The target was a DUF6883 domain-containing protein from Rubrobacter.

Target sequence: MGTGEPHPRSLPNYEAALLPEGKVRYPLRHPTKHHPFATLGFSEERGNWRELRAEIVEALPVHPATFRESTEWGRVYYVDIVIDGPAGKAAPARTGWIYLYGEDFRRLTTLYVKTTQWRRWEREGRI

Starting nanobody, numbered sequentially: QVQLQESGGGLVQAGGSLRLSCAASGRTDSINGMGWFRQAPGKEREFVATVFWDDDFAVYADFVKGRFTLSRDNAKNMVYLQMNSLKPEDTAVYYCGAMGIEDDGDDDELKFYWGQGTQVTVSS

The two are predicted to dock like this:
């Protein structure tokens, strides 16, 4: 599996993934969930949500997508990624996606740092 | 704790129009999209039209073909469905739906909310 080739089970049509500004900024504005993003170097004060969006987009072809459920709105997937931040740290994160009926692309629905996994990786020297 | 209340359903002749309304109340700050869905007798509930707060456009099912228009009232967490050129096959219970994030500790979970539905009957 070479660098530059997408993961065989990557999110379908990830090149057309939609990451609305409000969805990417939501965790940065959240009263408690913003803390791990700030540790990575992403914050509302720095205004660097576009760098965060770029990290997510670049990670999509590298990681597998997991189908979660079908709903009346569409199909729901998760993609767990690693985010490298401008503070020189990296953290595991979950991104959630929905493929709405009538659309040929995926929409970001959720974004958060997996803090329990991050603490474990730090204790083990893995990150 | 989001509640959705539909209104505006009724009986109309083919070719006529109806305007459906949906009001969201409760923890509405967790909602990031709303829309309309319908269920005809003997069929599964299907998507009609949706809009997300972060987008500047609505998405429509193919069968709409420009006959329905979804709009929102930015001030009131309300969405409307203007239905024109109604056909007998549009007869269904129309449900308002909302999508949001349940803030349940460190992890976000996708959450869906539904109204009780409003009947639309189109006679020939």
């Amino acid at each position: 599996m070479g660098t530059g080739e997408p993961h065989p089970r990557s999110l379908p049509n990830y090149e057309a993934a939609l990451l609305p500004e409000g969805k990417v900024r939501y965790p940065l504005r959240h009263p408690t969930k913003h803390h791990p993003f700030a540790t990575l170097g992403f914050s509302e004060e720095r205004g660097n949500w576009r760098e965060l969006r770029a990290e997510i987009v670049e990670a999509l072809p590298v990681h597998p997508a997991t189908f979660r459920e079908s709903t009346e709105w569409g199909r729901v997937y998760y993609v767990d990624i690693v985010i490298d931040g401008p503070a020189g740290k990296a953290a595991p994160a979950r991104t959630g996606w929905i493929y709405l009926y009538g659309e040929d692309f995926r929409r970001l629905t959720t974004l958060y740092v997996k803090t329990t996994q991050w603490r474990r990786w730090e204790r083990e020297g893995r990150i | 704790q989001v509640q959705l209340q539909e209104s505006g359903g009724g009986l109309v002749q083919a070719g006529g129009s109806l305007r459906l309304s949906c009001a969201a109340s409760g923890r509405t700050d967790s909602i990031n999209g709303m829309g309309w869905f319908r269920q005809a007798p003997g069929k599964e509930r299907e998507f009609v039209a949706t809009v997300f707060w972060d987008d500047d456009f609505a998405v429509y099912a193919d069968f709409v073909k420009g006959r329905f228009t979804l709009s929102r009232d930015n001030a009131k967490n309300m969405v409307y469905l203007q239905m024109n050129s109604l056909k007998p096959e549009d007869t269904a219970v129309y449900y308002c739906g909302a999508m949001g994030i349940e803030d349940d500790g460190d992890d976000d979970e996708l959450k869906f909310y539904w109204g009780q539905g409003t009947q639309v009957t189109v006679s020939s």

All structures and effects on binding were computed, not measured.

## Design 1

Met34→Leu/Asp107→Glu left the nanobody's predicted binding about the same. Residue 34 in CDR1 only grazed target Trp73 with either side chain, and residue 107 in CDR3 lay against target Tyr112 as either acid. Binder Asp106 gained a hydrogen bond to target Thr115, to no evident benefit. The starting sequence remained the parent, the best design so far.

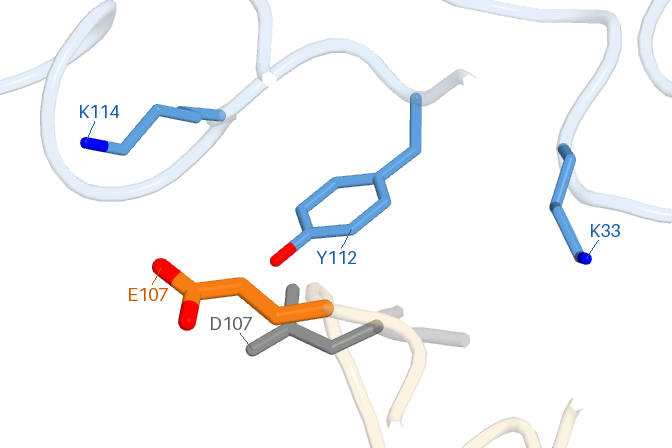
Asp107→Glu is shown near target Lys33, Tyr112 and Lys114, with the old side chain gray, the new one orange and target residues blue. Dashes in these pictures mark polar contacts in a single prediction; a bond that most other predictions lack is treated as absent in the text.

## Design 2

Asp107→Glu/Asp108→Glu gave a better predicted binder, which became the parent. Glu108 gave up a salt bridge to target Lys33, but stayed against target Thr110 and Tyr112 and hydrogen-bonded to the backbone of Leu111. The backbone of Glu107 bonded to target Lys33, and binder Ile101 and Asp103 both engaged target Tyr26. The extra methylene at 108 may have supplied useful reach, although that change was not tested alone.

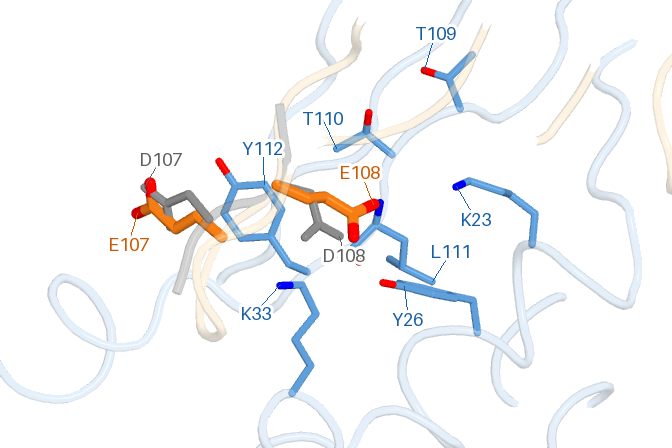
Asp107→Glu/Asp108→Glu is shown with target Lys33, Thr110, Leu111 and Tyr112.

## Design 3

With Asp103→Ala/Gly105→Tyr/Glu108→Lys, the nanobody was predicted to bind far worse than the parent. Asp103 had hydrogen-bonded to target Tyr26 and His30 and paired with Lys33, whereas alanine offered only a backbone bond to that lysine. Lys108 lost the glutamate's hold on target residues 110 to 112, and Tyr105 met target Tyr112 without making up the deficit. Removing two acids and adding a positive charge near a target lysine probably spoiled the charge match.

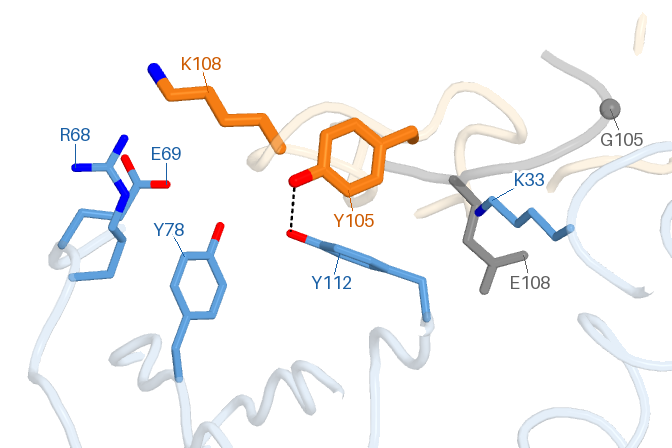
Gly105→Tyr/Glu108→Lys is shown near target Lys33, Tyr78 and Tyr112, with the old binder laid onto the new pose.

## Design 4

Asp106→Asn/Leu110→Ile, both in CDR3, made little difference to predicted binding, and the parent was kept. Isoleucine covered target Val76 and Thr109 as leucine had, consistent with their similar size and hydrophobicity. Asn106 formed a hydrogen bond to target Thr115, while the backbone of binder Glu107 lost one to target Lys33, so gain and loss may have balanced.

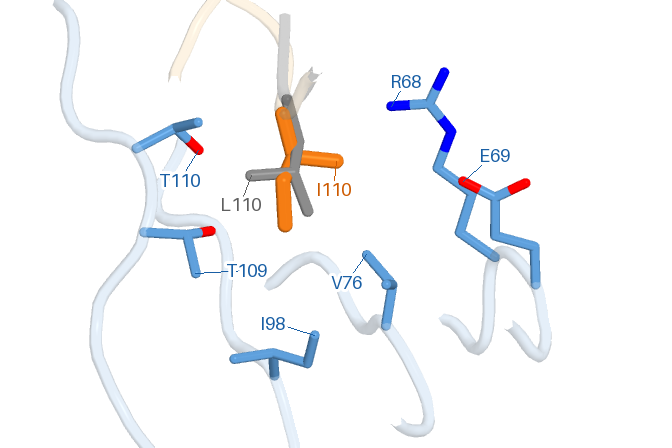
Leu110→Ile is shown with target Val76, Ile98 and Thr109.

## Design 5

Gly35→Glu/Leu110→Phe produced a far poorer predicted binder and was discarded. In the parent, Gly35 of CDR1 lay at the edge of target Trp73, and Leu110 rested against target Val76 and Thr109. The variant could not be placed reliably on the target, so its contacts offered no explanation. Crowding by either larger side chain, or burial of the new charge, was possible.

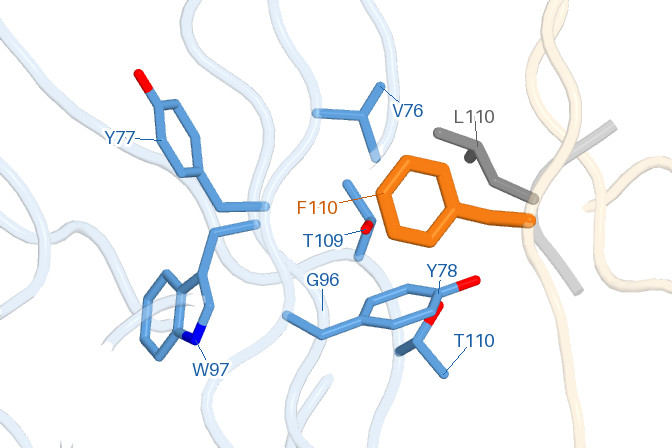
Leu110→Phe is shown with target Val76, Tyr78 and Thr109.

## Design 6

Predicted binding was essentially unchanged by Ile101→Val/Asp106→Ser, and the parent stood. The shorter valine lost contact with target Tyr26, while serine, like the aspartate before it, only skimmed the target. Hydrogen bonds from binder Asp103 to target His30 and from the Glu107 backbone to target Lys33 also disappeared, suggesting that these contacts were dispensable here.

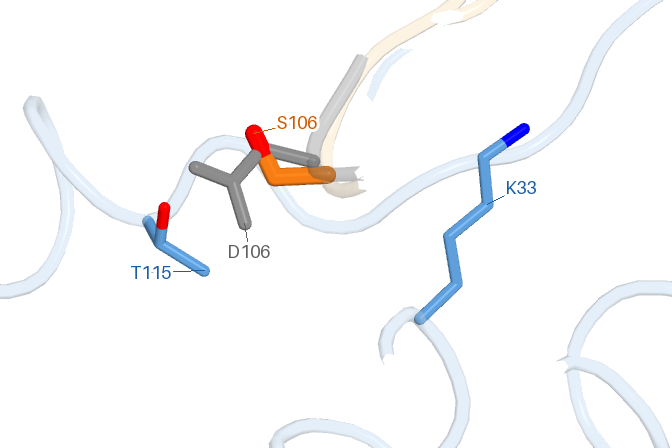
Asp106→Ser is shown with target Lys33 and Thr115.

## Design 7

The variant carrying Asn32→Tyr/Gly33→Ala/Met99→Ile/Phe112→Tyr was predicted to bind better, and all four changes passed into the new parent. In CDR1, Asn32 had merely brushed target Lys23, but tyrosine spread across target Lys23, Leu108 and Thr109 and hydrogen-bonded to the Leu108 backbone. In CDR3, binder Tyr112 preserved the ring's contacts with target Thr71 and Trp73 and added a hydrogen bond to Glu69. Ala33 and Ile99 stayed beside target Trp73.

Both tyrosines thus combined packing with a polar contact. This was a plausible source of the gain, though the four effects could not be separated.

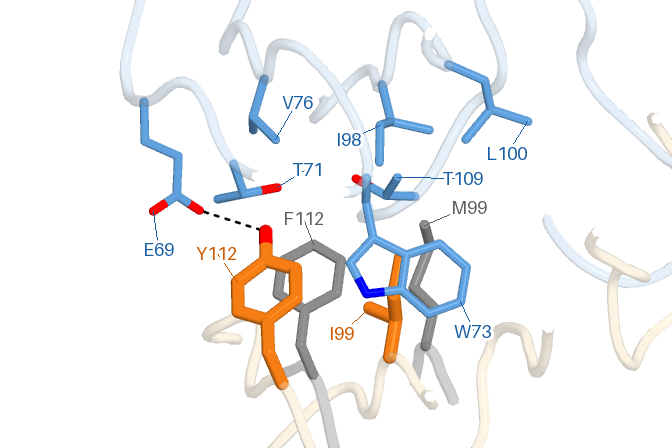
Met99→Ile/Phe112→Tyr is shown with target Glu69, Thr71, Trp73 and Ile98.

## Design 8

Tyr32→Phe/Gly97→Ala/Ala98→Leu/Tyr112→Arg made a much poorer predicted binder than the parent. Phe32 still packed broadly but, lacking a hydroxyl, lost the bond to the target Leu108 backbone. Arg112 formed salt bridges with target Glu69 and Glu72, while framework Arg45 of the binder lost its own bridge to Glu72, so the arginines may have competed. Ala97 met target Trp73, and Leu98 added bulk with hardly any target contact.

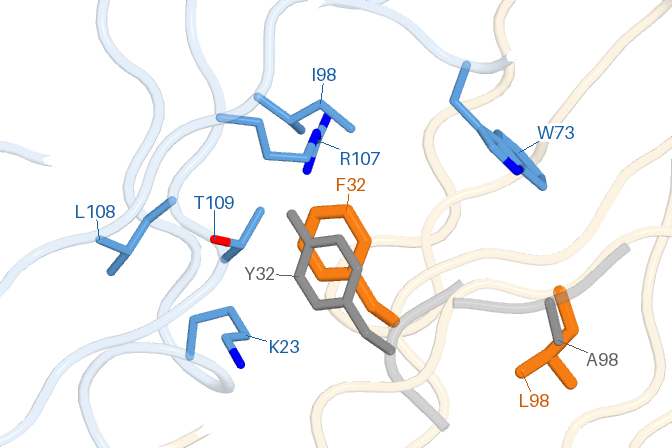
Tyr32→Phe/Ala98→Leu is shown with target Lys23, Trp73, Arg107 and Leu108.

## Design 9

After Tyr32→Ala/Ile101→Val, the nanobody was predicted to bind worse, so the parent was retained. Ala32 made no lasting contact in place of the tyrosine's packing and hydrogen bond, and binder Asp62 came near the like-charged target Glu103. Residue 101 was peripheral before and after. Because valine had been tolerated there in design 6, loss of the tyrosine seemed the likelier cause.

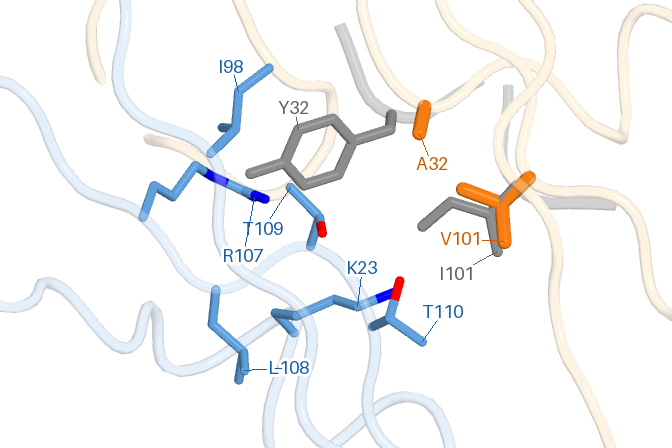
Tyr32→Ala/Ile101→Val is shown with target Lys23, Leu108, Thr109 and Thr110.

## Design 10

Asp54→Asn/Asp55→Gln/Asp106→Gln/Tyr112→Arg yielded a far poorer predicted binder and was not kept. In CDR2, Asn54 gained contact with target Pro20, but Gln55 reduced a salt bridge with target Arg107 to a hydrogen bond. Gln106 still bonded to target Thr115. As in design 8, Arg112 paired with target Glu69 and Glu72 while binder Arg45 lost its bridge. The arginine, the loss of acids, or both could have been responsible.

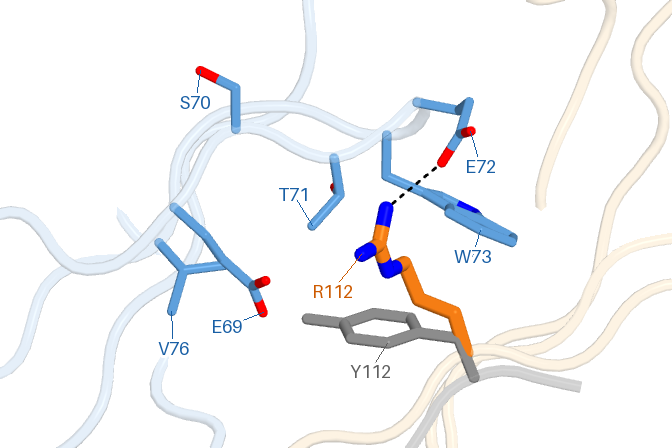
Tyr112→Arg is shown with target Glu69, Thr71, Glu72 and Trp73.

## Design 11

Met34→Val/Phe57→Ile/Ile101→Val resulted in a better predicted binder, which replaced the parent. The changed residues did not explain why: 34 and 101 remained marginal to the interface, and 57 in CDR2 lost its contact with target Phe105. Elsewhere, binder Ala33 settled against target Trp73, and Glu108 regained its bond to the target Leu111 backbone. The smaller side chains may have helped indirectly by letting the loops shift.

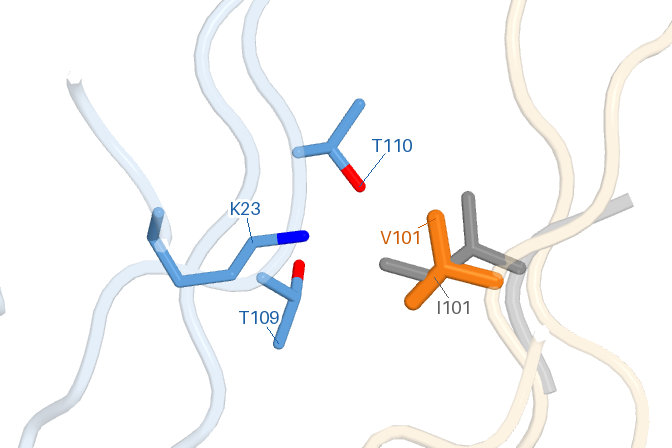
Ile101→Val is shown with target Lys23, Thr109 and Thr110.

## Design 12

The combination Ala33→Ile/Asp54→Ile/Ile99→Glu/Leu110→Ile was predicted to bind far worse than the parent. No dependable model of the complex emerged, leaving only the old contacts as clues. Ala33 and Ile99 had both lain against target Trp73, where extra bulk or a charge might be unwelcome. Asp54 had bonded to the target Lys23 backbone and paired with Arg107, which an isoleucine side chain cannot do.

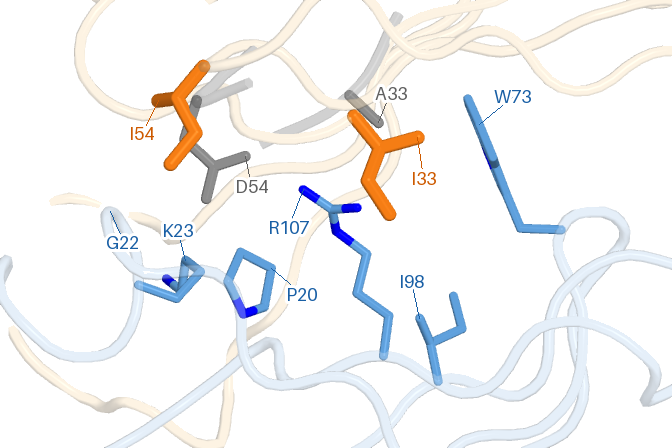
Ala33→Ile/Asp54→Ile is shown near target Lys23, Trp73 and Arg107, with the variant laid onto the parent's pose.

## Design 13

Phe52→Ile/Asp54→Arg/Asp103→Gly/Glu108→Tyr gave a much poorer predicted binder and was set aside. Ile52 scarcely reached the target patch of Leu100, Phe105 and Arg107 that phenylalanine had covered. With arginine at 54, both CDR2 salt bridges to target Arg107 vanished. Gly103 and Tyr108 likewise gave up the bridges to target Lys33, although the tyrosine lay against that lysine. Losing acidic partners at both basic sites probably contributed.

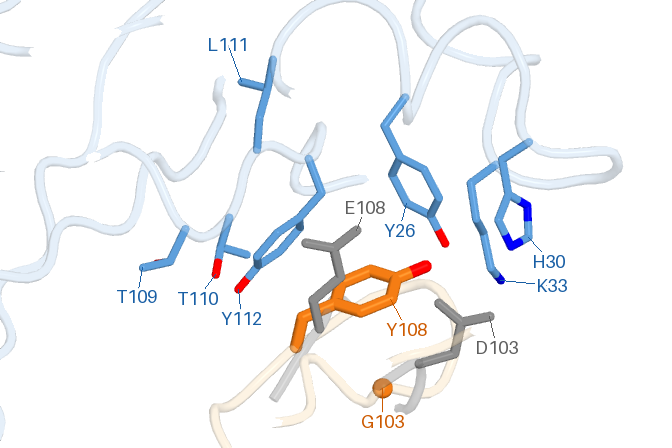
Asp103→Gly/Glu108→Tyr is shown with target His30, Lys33, Leu111 and Tyr112.

## Design 14

With Tyr32→Asp/Phe52→Ile/Val59→Ala/Leu110→Trp, the design was predicted to bind much worse than the parent. Asp32 exchanged the tyrosine's broad packing and backbone bond for a salt bridge to target Lys23. Ile52 and Ala59 withdrew from target Leu100 and Phe105. Trp110 extended beyond target Val76 to Tyr78, Gly96 and Thr109, but this wider contact apparently could not offset the packing lost in CDR1 and CDR2, and may itself have disturbed CDR3.

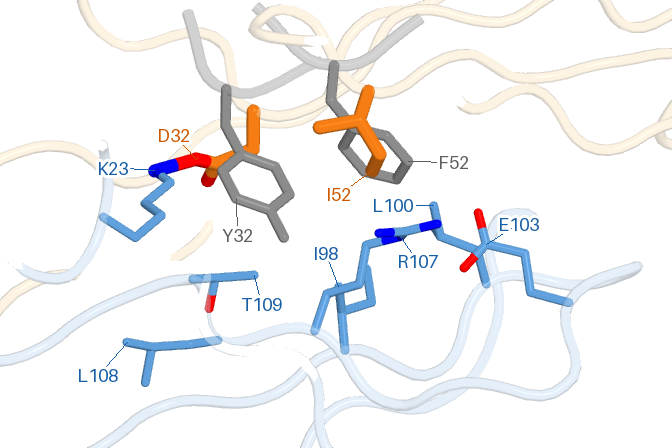
Tyr32→Asp/Phe52→Ile is shown with target Lys23, Leu100, Arg107 and Leu108.

## Design 15

Gly35→Arg/Glu108→Asp made a far poorer predicted binder. Arg35 lay against target Trp73 and Leu100 and bonded to the target backbone, yet binder Ala33 and Phe37 lost contact with target Trp73 and Glu72, respectively, as though pushed aside. Asp108 kept the salt bridge to target Lys33 but no longer reached target Tyr112 or the Leu111 backbone. Crowding at 35 and shorter reach at 108 were both plausible causes.

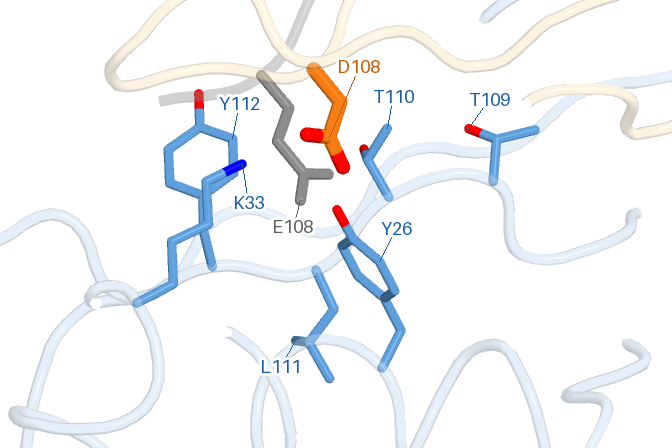
Glu108→Asp is shown with target Lys33, Thr110, Leu111 and Tyr112.

## What the predictions favored

Design 11 was the best overall, a far better predicted binder than the starting nanobody, with a confidently modelled interface. It carried Asn32→Tyr/Gly33→Ala/Met34→Val/Phe57→Ile/Met99→Ile/Ile101→Val/Asp107→Glu/Asp108→Glu/Phe112→Tyr.

Final sequence: QVQLQESGGGLVQAGGSLRLSCAASGRTDSIYAVGWFRQAPGKEREFVATVFWDDDIAVYADFVKGRFTLSRDNAKNMVYLQMNSLKPEDTAVYYCGAIGVEDDGDEEELKYYWGQGTQVTVSS

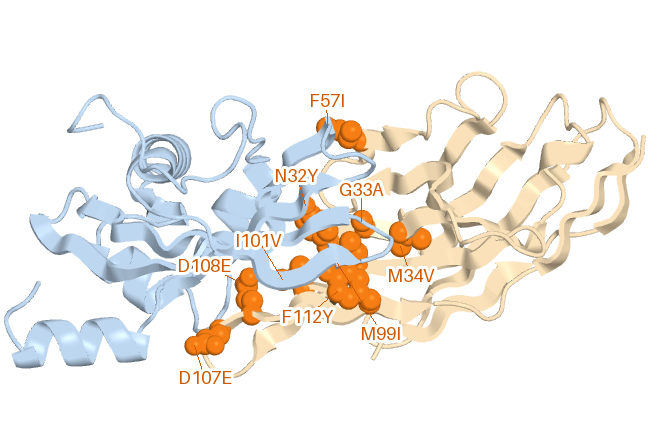
The final complex is shown with the target pale blue, the binder pale orange and side chains that differ from the start as orange spheres.

The predictions favored tyrosine at binder positions 32 and 112, where it could pack while hydrogen-bonding to the target's Leu108 backbone and Glu69, respectively. Target Trp73 was enclosed by binder Ala33, Phe37, Ile99 and Tyr112. Hydrophobic side chains also suited target Leu100 and Phe105, covered by binder Phe52 and Val59, and target Val76, covered by Leu110.

Around this core, the models favored matched charges: binder Asp54 and Asp55 for target Arg107, Asp103 and the long Glu108 for target Lys33, and Arg45 for target Glu72. Binder positions 34, 101 and 106 tolerated modest changes.

Designs that replaced several of those acids, enlarged Gly35, removed the ring at 32 or 52, or put arginine at 112 were all poorer predicted binders. Each such change came with others, so its individual cost remained uncertain, but the predictions argued for avoiding them even where they created new contacts.